The starting design was an antibody Fv that sat against a largely helical patch of peptidase S24 from Sphingomonas, using loops from both its heavy chain (HC) and light chain (LC). All structures here were computer models, and the effects on binding were predicted from them rather than measured.

Target sequence: MKTSVAATPDQVRETLRSLAKENRVPLAPLSRMVGRPSDYLSRFVRGERGDGLKANEQDLLAKFFRVDPRLFGARQEREP

Starting design: VH: EVQLVESGGGLVKPGGSLRLSCAASGFNFKDAIMHWVRQTPEKRLEWVATIFAGGGSTYFPDSVKGRFTISRDNAKNSLYLQMNSLRAEDTAVYYCAREGYSLSEGDFKGMNVWGQGTTVTVSS VL: DIVMTQTPLSLSVTPGQPASISCKSSQRLVDSDGFNALNWYLQKPGQSPQLLIYYASNRASGVPDRFSGSGSGTDFTLKISRVEAEDVGVYYCMQGLYDYYTFGGGTKVEIK

The predicted pose of the binder on its target:
């Protein structure tokens, strides 16, 4: 049996690192874009917080990189 | 095209107040980080305020903290700087500036669009 | 505060010759990702500032190849390989390491 599980904080950290590296984008401006101090995302990536990203942060990063917000830990909200 | 147009400058006595406006067009204003930067008569550039897009967080240098307030009205695509308790050293040309916000436009580069400036003179 | 020191204060250059401008910060400008949070701006006569170089060495869109930035840590350089008449103006460095920004004092570049 296969189950779909939301990305863990560690998976989100790796996703963010990879996308930022591939696109040569510093984390400081991305932190400001999501409304946080400039060191916010670098601290997140280093594991200095156990929490995942907030829903609005997931959405803004997904919009910036043009990827599915579930890659940043968003949950699918469609219901039958 | 992307444009920023400042207004509201003028002559004010020390201790007075002014409110500057910046009208934005040609981009998604609500997603942008916005700044005010001033240029003194000696041609020095000084950052004076930042307002973030998402959380509305604001930042100021000590030289204006407590006297200046930055705000935005996303429905009107407008940025504001409220300046109180003005001093002679606040005399400058005031620019609004946009910080980049989109990978597809290559606009993560700091203050990448500047307005034409509006002049504030604080004099007795 | 991070103090930004530019040298020289002014520079008079024969057309076609190189120019070099130094910017030194009182603290290292490298962030935790290895990026140097140092930008260069040009203000041409009668104009507002325009971005030339971001993150020490990246040219902004539309900036000619004769402009290059280098350096890291506390010492940064802007070079113009062959100065042209349209390059006159005042050049500023700016640090943006945190949510706090400071500019250098400016370097005026003139022809001859």
């Amino acid at each position: 049996m296969k189950t779909s599980v939301a990305a863990t904080p560690d998976q989100v950290r790796e996703t963010l690192r990879s996308l930022a590296k591939e696109n040569r984008v510093p984390l400081a401006p991305l932190s400001r874009m999501v409304g946080r101090p400039s060191d916010y995302l670098s601290r997140f990536v280093r594991g200095e917080r156990g929490d995942g990203l907030k829903a609005n942060e997931q959405d803004l990063l997904a919009k910036f990189f043009r990827v599915d917000p579930r890659l940043f830990g968003a949950r699918q909200e469609r219901e039958p | 095209e992307v444009q920023l147009v400042e207004s509201g400058g003028g002559l004010v006595k020390p201790g007075g107040s002014l409110r500057l406006s910046c009208a934005a067009s040609g981009f998604n204003f609500k997603d942008a980080i916005m700044h005010w930067v001033r240029q003194t008569p000696e041609k020095r550039l000084e950052w004076v305020a930042t307002i973030f897009a998402g959380g509305g967080s604001t930042y100021f240098p000590d030289s204006v903290k407590g006297r200046f307030t930055i705000s935005r009205d996303n429905a009107k695509n407008s940025l504001y700087l409220q300046m109180n308790s003005l001093r002679a050293e606040d005399t400058a040309v005031y620019y609004c500036a946009r910080e980049g916000y989109s990978l597809s436009e290559g606009d993560f580069k700091g203050m990448n669009v500047w307005g034409q400036g509006t002049t504030v003179t604080v004099s007795s | 505060d991070i103090v930004m020191t530019q040298t020289p204060l002014s520079l008079s250059v024969t057309p076609g010759q190189p120019a070099s401008i130094s910017c030194k910060s009182s603290q290292r400008l490298v962030d935790s990702d290895g990026f140097n949070a140092l930008n260069w701006y040009l203000q041409k006569p009668g104009q507002s500032p325009q971005l030339l170089i971001y993150y020490a060495s990246n040219r902004a869109s539309g900036v000619p190849d004769r402009f290059s930035g280098s350096g890291s840590g506390t010492d940064f350089t802007l070079k113009i390989s062959r100065v042209e008449a349209e390059d006159v103006g005042v050049y500023y460095c700016m640090q943006g390491l945190y949510d706090y920004y400071t500019f250098g004092g400016g370097t005026k570049v003139e022809i001859k």

Numbering is sequential along each chain, not an antibody scheme. Binder residues carry HC or LC, and unprefixed residues are the target's.

HC I33, HC F52 and HC E99 gathered around R32, with the glutamate forming a salt bridge. In CDR-H3, HC L103 lay against N23, F64 and F65, and HC F108 against V25, P26 and F64. HC D31 paired with K63, which also had the like charge of HC K30 nearby. LC D33, LC F35 and LC Y55 lined the stretch from V25 to P29, while LC S32 hydrogen-bonded to S42 and R46, and LC D99 to S38.

Each trial was compared with the baseline, the best design up to that point.

## Trial 1: LC Y55R + LC G96Y

LC Y55R + LC G96Y was predicted to diminish binding. LC Y55 had rested on P26 and P29, while LC G96 only grazed R32. Aromatic rings pack well against proline, so losing that ring may have hurt, but the variant could not be placed reliably and neither mutation was tested alone.

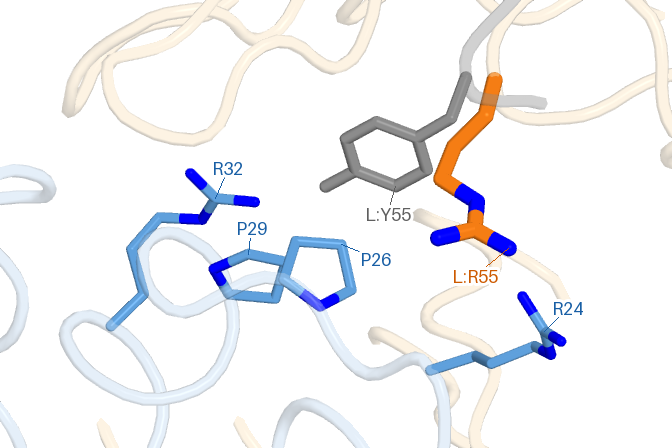
LC Y55R near R24, P26, P29 and R32, with the old side chain gray, the new one orange and target residues blue. These views use one predicted model apiece and draw its polar contacts as dashes; the description keeps to bonds found in a majority of the models.

## Trial 2: HC K109G

HC K109G was predicted to boost binding and entered the baseline. The CDR-H3 lysine had made no consistent target contact. Glycine just brushed P29 and R32, and LC D99 gained a salt bridge to R32. Removing a long, positive side chain near that arginine plausibly eased crowding or repulsion.

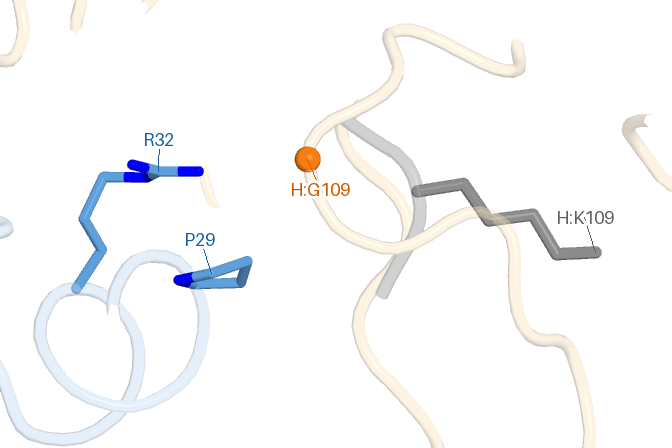
HC K109G beside target P29 and R32.

## Trial 3: HC E99L + LC Y55L

With HC E99L + LC Y55L, the Fv was predicted to bind much more weakly. The pair removed the charge that bridged to R32 and the ring that covered P26 and P29. Either loss could have mattered, and no dependable pose showed what the leucines did instead.

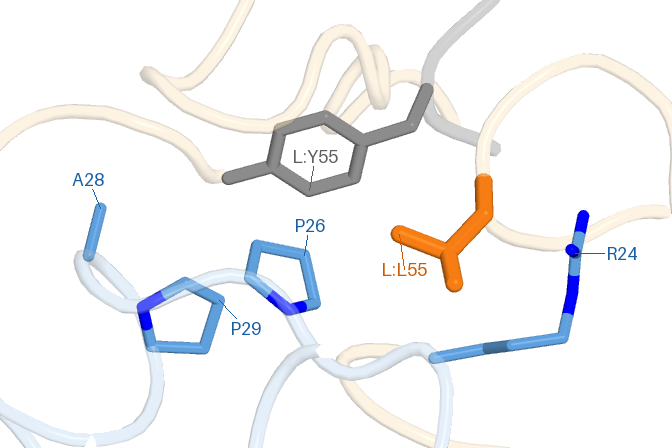
LC Y55L with target R24, P26, A28 and P29.

## Trial 4: HC F108L + LC D99S

The predicted effect of HC F108L + LC D99S was strongly negative. HC F108 had nestled among V25, P26, P29 and F64, while LC D99 had hydrogen-bonded to S38 and paired with R32. Leucine offers less surface and serine no charge, but the new pose was too uncertain to support either explanation.

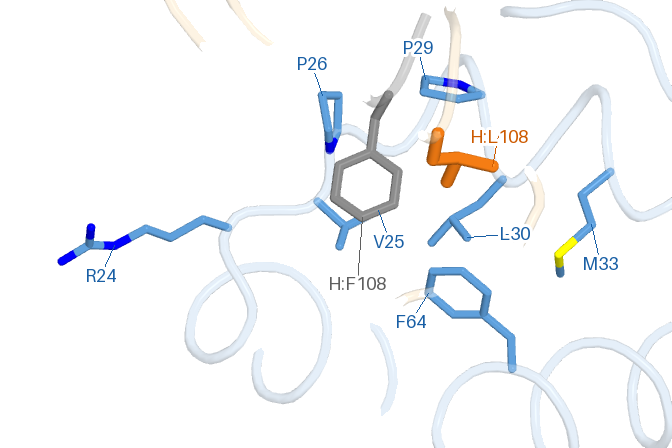
HC F108L among target residues including V25, P26, P29 and F64.

## Trial 5: HC F52L + HC Y101F

HC F52L + HC Y101F was predicted to boost binding greatly, and both mutations were carried forward. In CDR-H2, leucine kept the contacts with R32, G35 and R36. HC Y101 had only skimmed M33 and F64, whereas phenylalanine settled against P29, L30, M33 and F64.

Dropping the hydroxyl probably let the ring enter this hydrophobic patch without burying a polar group, though the gain belonged to the pair. It came despite the loss of the salt bridge between LC D99 and R32.

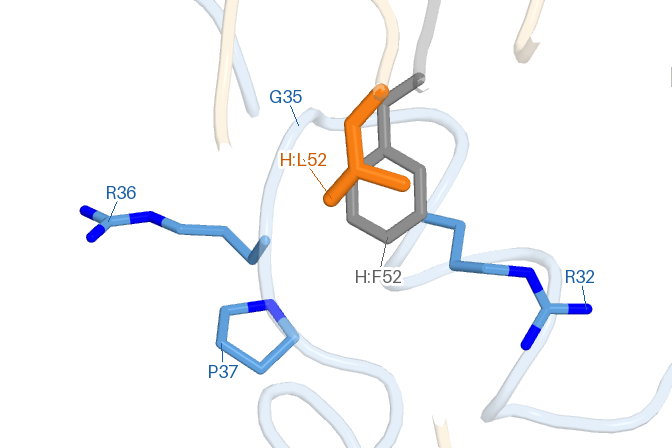
HC F52L beside target R32, G35, R36 and P37.

## Trial 6: LC F35E

LC F35E left predicted binding about the same and was not kept. The CDR-L1 phenylalanine had leaned on P26, which glutamate hardly reached. That ring apparently contributed little in this baseline.

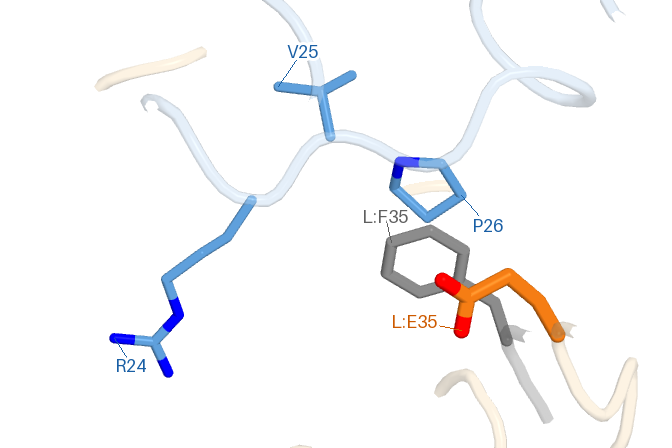
LC F35E near target R24, V25 and P26.

## Trial 7: HC L103P

The HC L103P variant was predicted to bind more weakly. Leucine had contacted N23 and F64, but proline sat against M33, L60 and K63 instead. Proline restricts the backbone, so it may have reshaped CDR-H3 into a poorer fit.

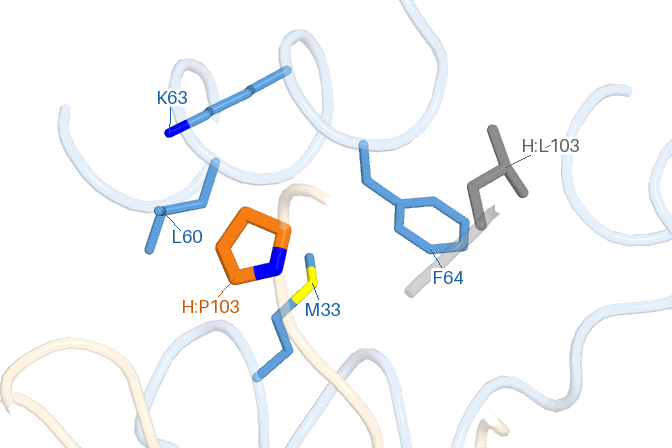
HC L103P with target M33, L60, K63 and F64, the old binder overlaid on the new pose.

## Trial 8: HC S104Y

The predicted effect of HC S104Y was roughly neutral, so the baseline stood. Serine had scarcely met R66, while tyrosine lay against it and formed a hydrogen bond. Such bonds compete with water, which may be why the added contact brought no clear benefit.

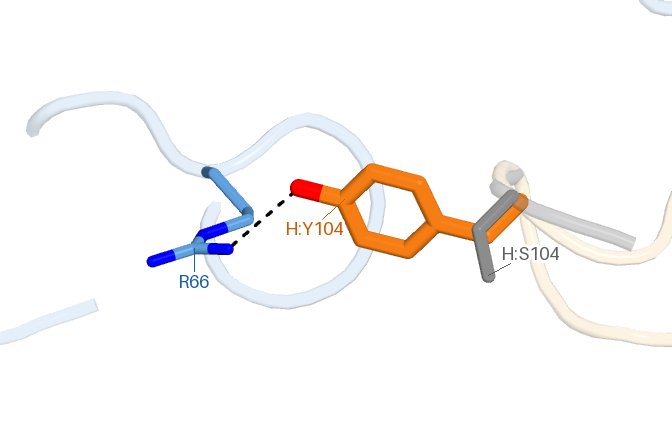
HC S104Y next to target R66.

## Trial 9: HC I33E + LC D99A

Together, HC I33E + LC D99A were predicted to diminish binding. HC I33 had touched R32 and M33; glutamate added a salt bridge to R32 but gave up M33. LC A99 contacted R32 and lacked the aspartate's hydrogen bonds to S38. HC L52 also lost R36, and LC S32 its bond to R46. The new charge pair seemingly could not repay these losses.

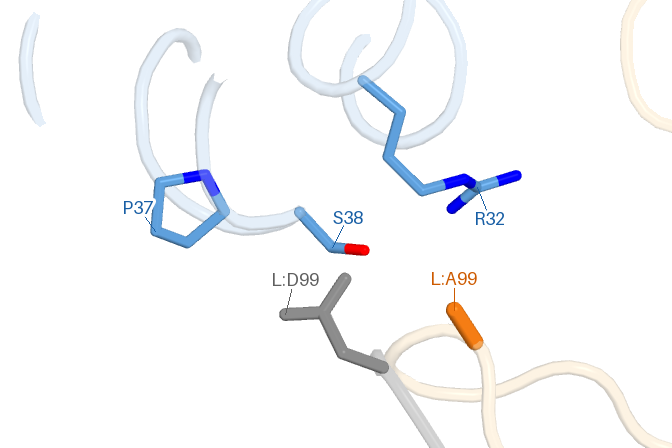
LC D99A with target R32, P37 and S38.

## Trial 10: HC S104T

HC S104T made no appreciable difference to predicted binding and was set aside. Threonine, like serine, only grazed R66. The hydrogen bond from LC S32 to R46 disappeared, suggesting that it was dispensable.

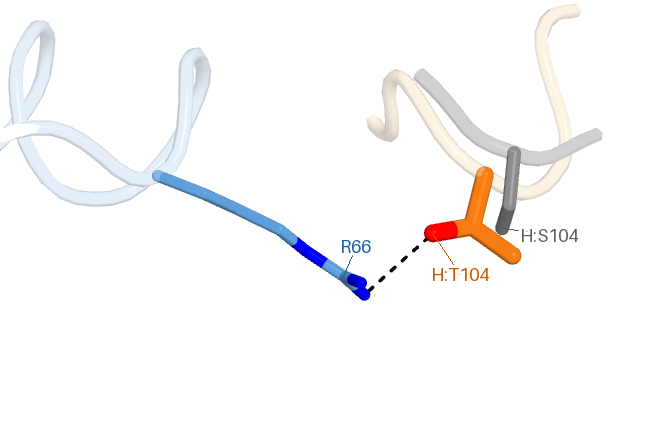
HC S104T next to target R66.

## Trial 11: HC E99Q

HC E99Q was predicted to diminish binding sharply. The salt bridge to R32 gave way to glancing contact with P29 and R32. Because glutamine is nearly the same size as glutamate but neutral, this single mutation pointed to the negative charge as the important feature.

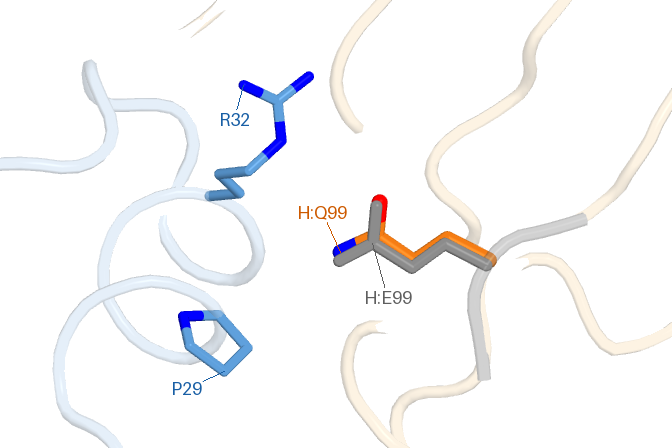
HC E99Q beside target P29 and R32.

## Trial 12: HC I33D + HC L52W

For HC I33D + HC L52W, the predicted effect was strongly negative. Aspartate traded packing against R32 and M33 for a salt bridge to R32. Tryptophan kept R32 and R36 but exchanged G35 for P37. Farther away, HC F108 and LC Y55 both lost P29, and LC S32 lost its bond to R46. The bulky ring, the new charge or both may have shifted the whole Fv.

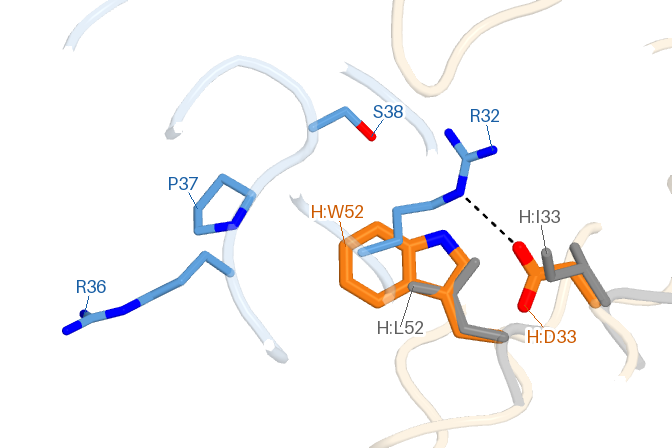
HC I33D + HC L52W with target R32, R36, P37 and S38, the old binder overlaid on the new pose.

## Trial 13: HC E99Q + HC F101Y

The Fv carrying HC E99Q + HC F101Y was predicted to bind far more weakly. The salt bridge to R32 vanished again, and tyrosine merely brushed F64 where phenylalanine had filled the hydrophobic patch. LC F35 picked up R24, while HC L52 lost R36. Since HC E99Q was already very damaging alone, the tyrosine's cost could not be separated out.

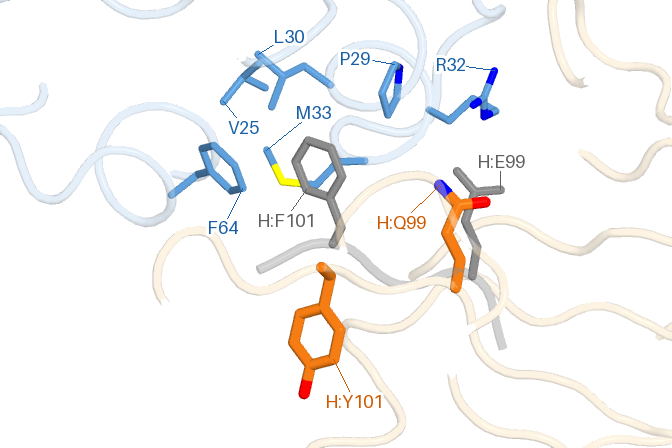
HC E99Q + HC F101Y with target V25, P29, L30, R32, M33 and F64.

## Trial 14: HC I33V

With HC I33V, the design was predicted to bind more tightly and became the baseline. Valine, one carbon smaller, stayed against R32 but no longer reached M33. The contacts did not explain the gain, although relief of crowding in CDR-H1 was one possibility.

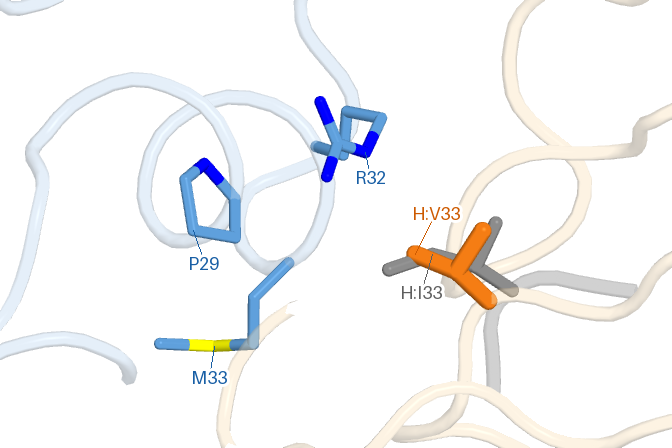
HC I33V near target P29, R32 and M33.

## Trial 15: LC S32L

After LC S32L, predicted binding was essentially unchanged, and serine stayed. Its hydrogen bonds to S42 and R46 were replaced in the variant by leucine packing against S42, and LC D99 gained contact with P37. Either the bonds were worth little or the packing offset their loss.

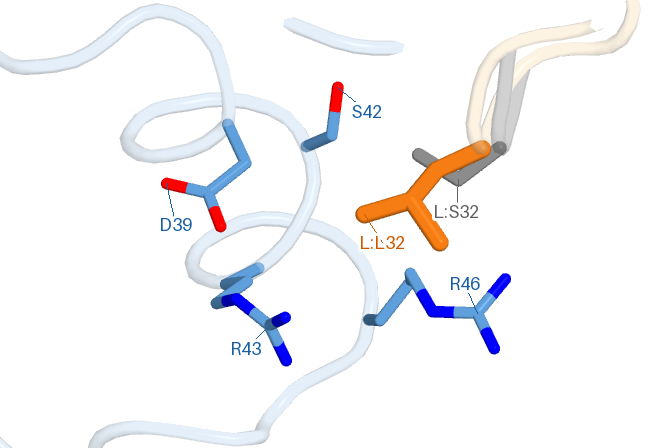
LC S32L with target D39, S42, R43 and R46.

## Trial 16: HC L52D

HC L52D was predicted to diminish binding severely. Leucine had spanned R32, G35 and R36, whereas aspartate reached only G35, and HC A53 lost M33. A new hydrogen bond from HC S57 to the G35 backbone and contact between LC F35 and V25 did not compensate. Despite the nearby arginines, this position appeared to need nonpolar surface, perhaps to cover their aliphatic stems.

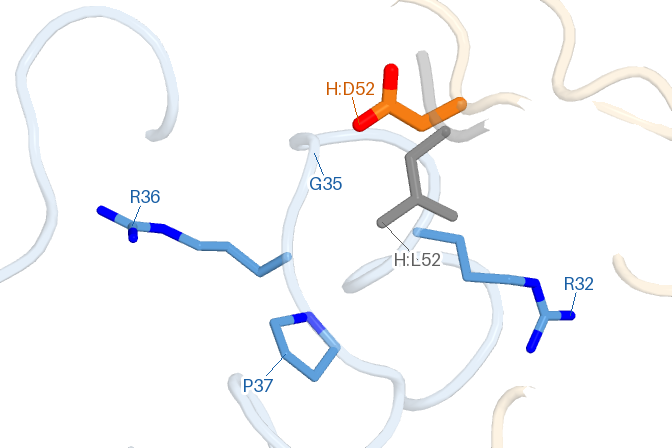
HC L52D beside target R32, G35, R36 and P37.

## Trial 17: HC L103I + HC S104E

HC L103I + HC S104E had a roughly neutral predicted effect and was not adopted. Isoleucine preserved leucine's contacts with N23, F64 and F65. Glutamate turned a faint contact with R66 into a salt bridge, with no evident net reward.

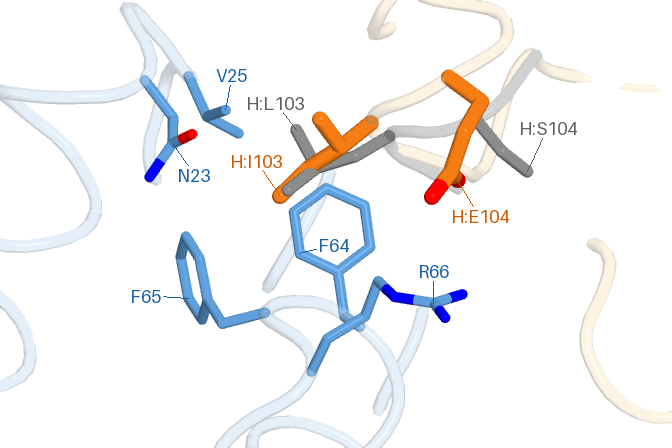
HC L103I + HC S104E with target N23, V25, F64, F65 and R66.

## The best design and what the predictions favored

The top-ranked variant was the baseline from trial 14, carrying HC I33V + HC F52L + HC Y101F + HC K109G. It was predicted to bind far more tightly than the start, with a confidently modelled interface.

Final design: VH: EVQLVESGGGLVKPGGSLRLSCAASGFNFKDAVMHWVRQTPEKRLEWVATILAGGGSTYFPDSVKGRFTISRDNAKNSLYLQMNSLRAEDTAVYYCAREGFSLSEGDFGGMNVWGQGTTVTVSS VL: DIVMTQTPLSLSVTPGQPASISCKSSQRLVDSDGFNALNWYLQKPGQSPQLLIYYASNRASGVPDRFSGSGSGTDFTLKISRVEAEDVGVYYCMQGLYDYYTFGGGTKVEIK

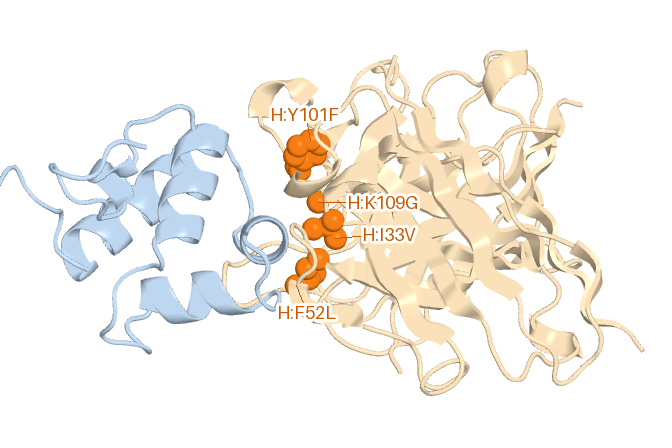
The whole final complex, with the target pale blue, the binder pale orange and side chains that differ from the start as orange spheres.

Around R32, the predictions favored a well-placed negative charge at HC E99, modest hydrophobic side chains at HC V33 and HC L52, and HC G109 in place of lysine. On the hydrophobic face around P29, M33 and F64, they favored HC F101, HC F108 and leucine or isoleucine at HC 103. The best design also retained LC Y55 against the prolines and LC D99 bonded to S38. Support for those two and both phenylalanines came only from paired mutations, and HC F101's packing, seen in earlier baselines, was not among the final model's main contacts.

HC 104, LC 32 and LC 35 tolerated the substitutions tried, without predicted gain. The changes to avoid were neutralizing HC E99, placing aspartate at HC 52 and putting proline at HC 103. On the weaker evidence of paired mutations, the predictions also disfavored acids at HC 33 and tryptophan at HC 52.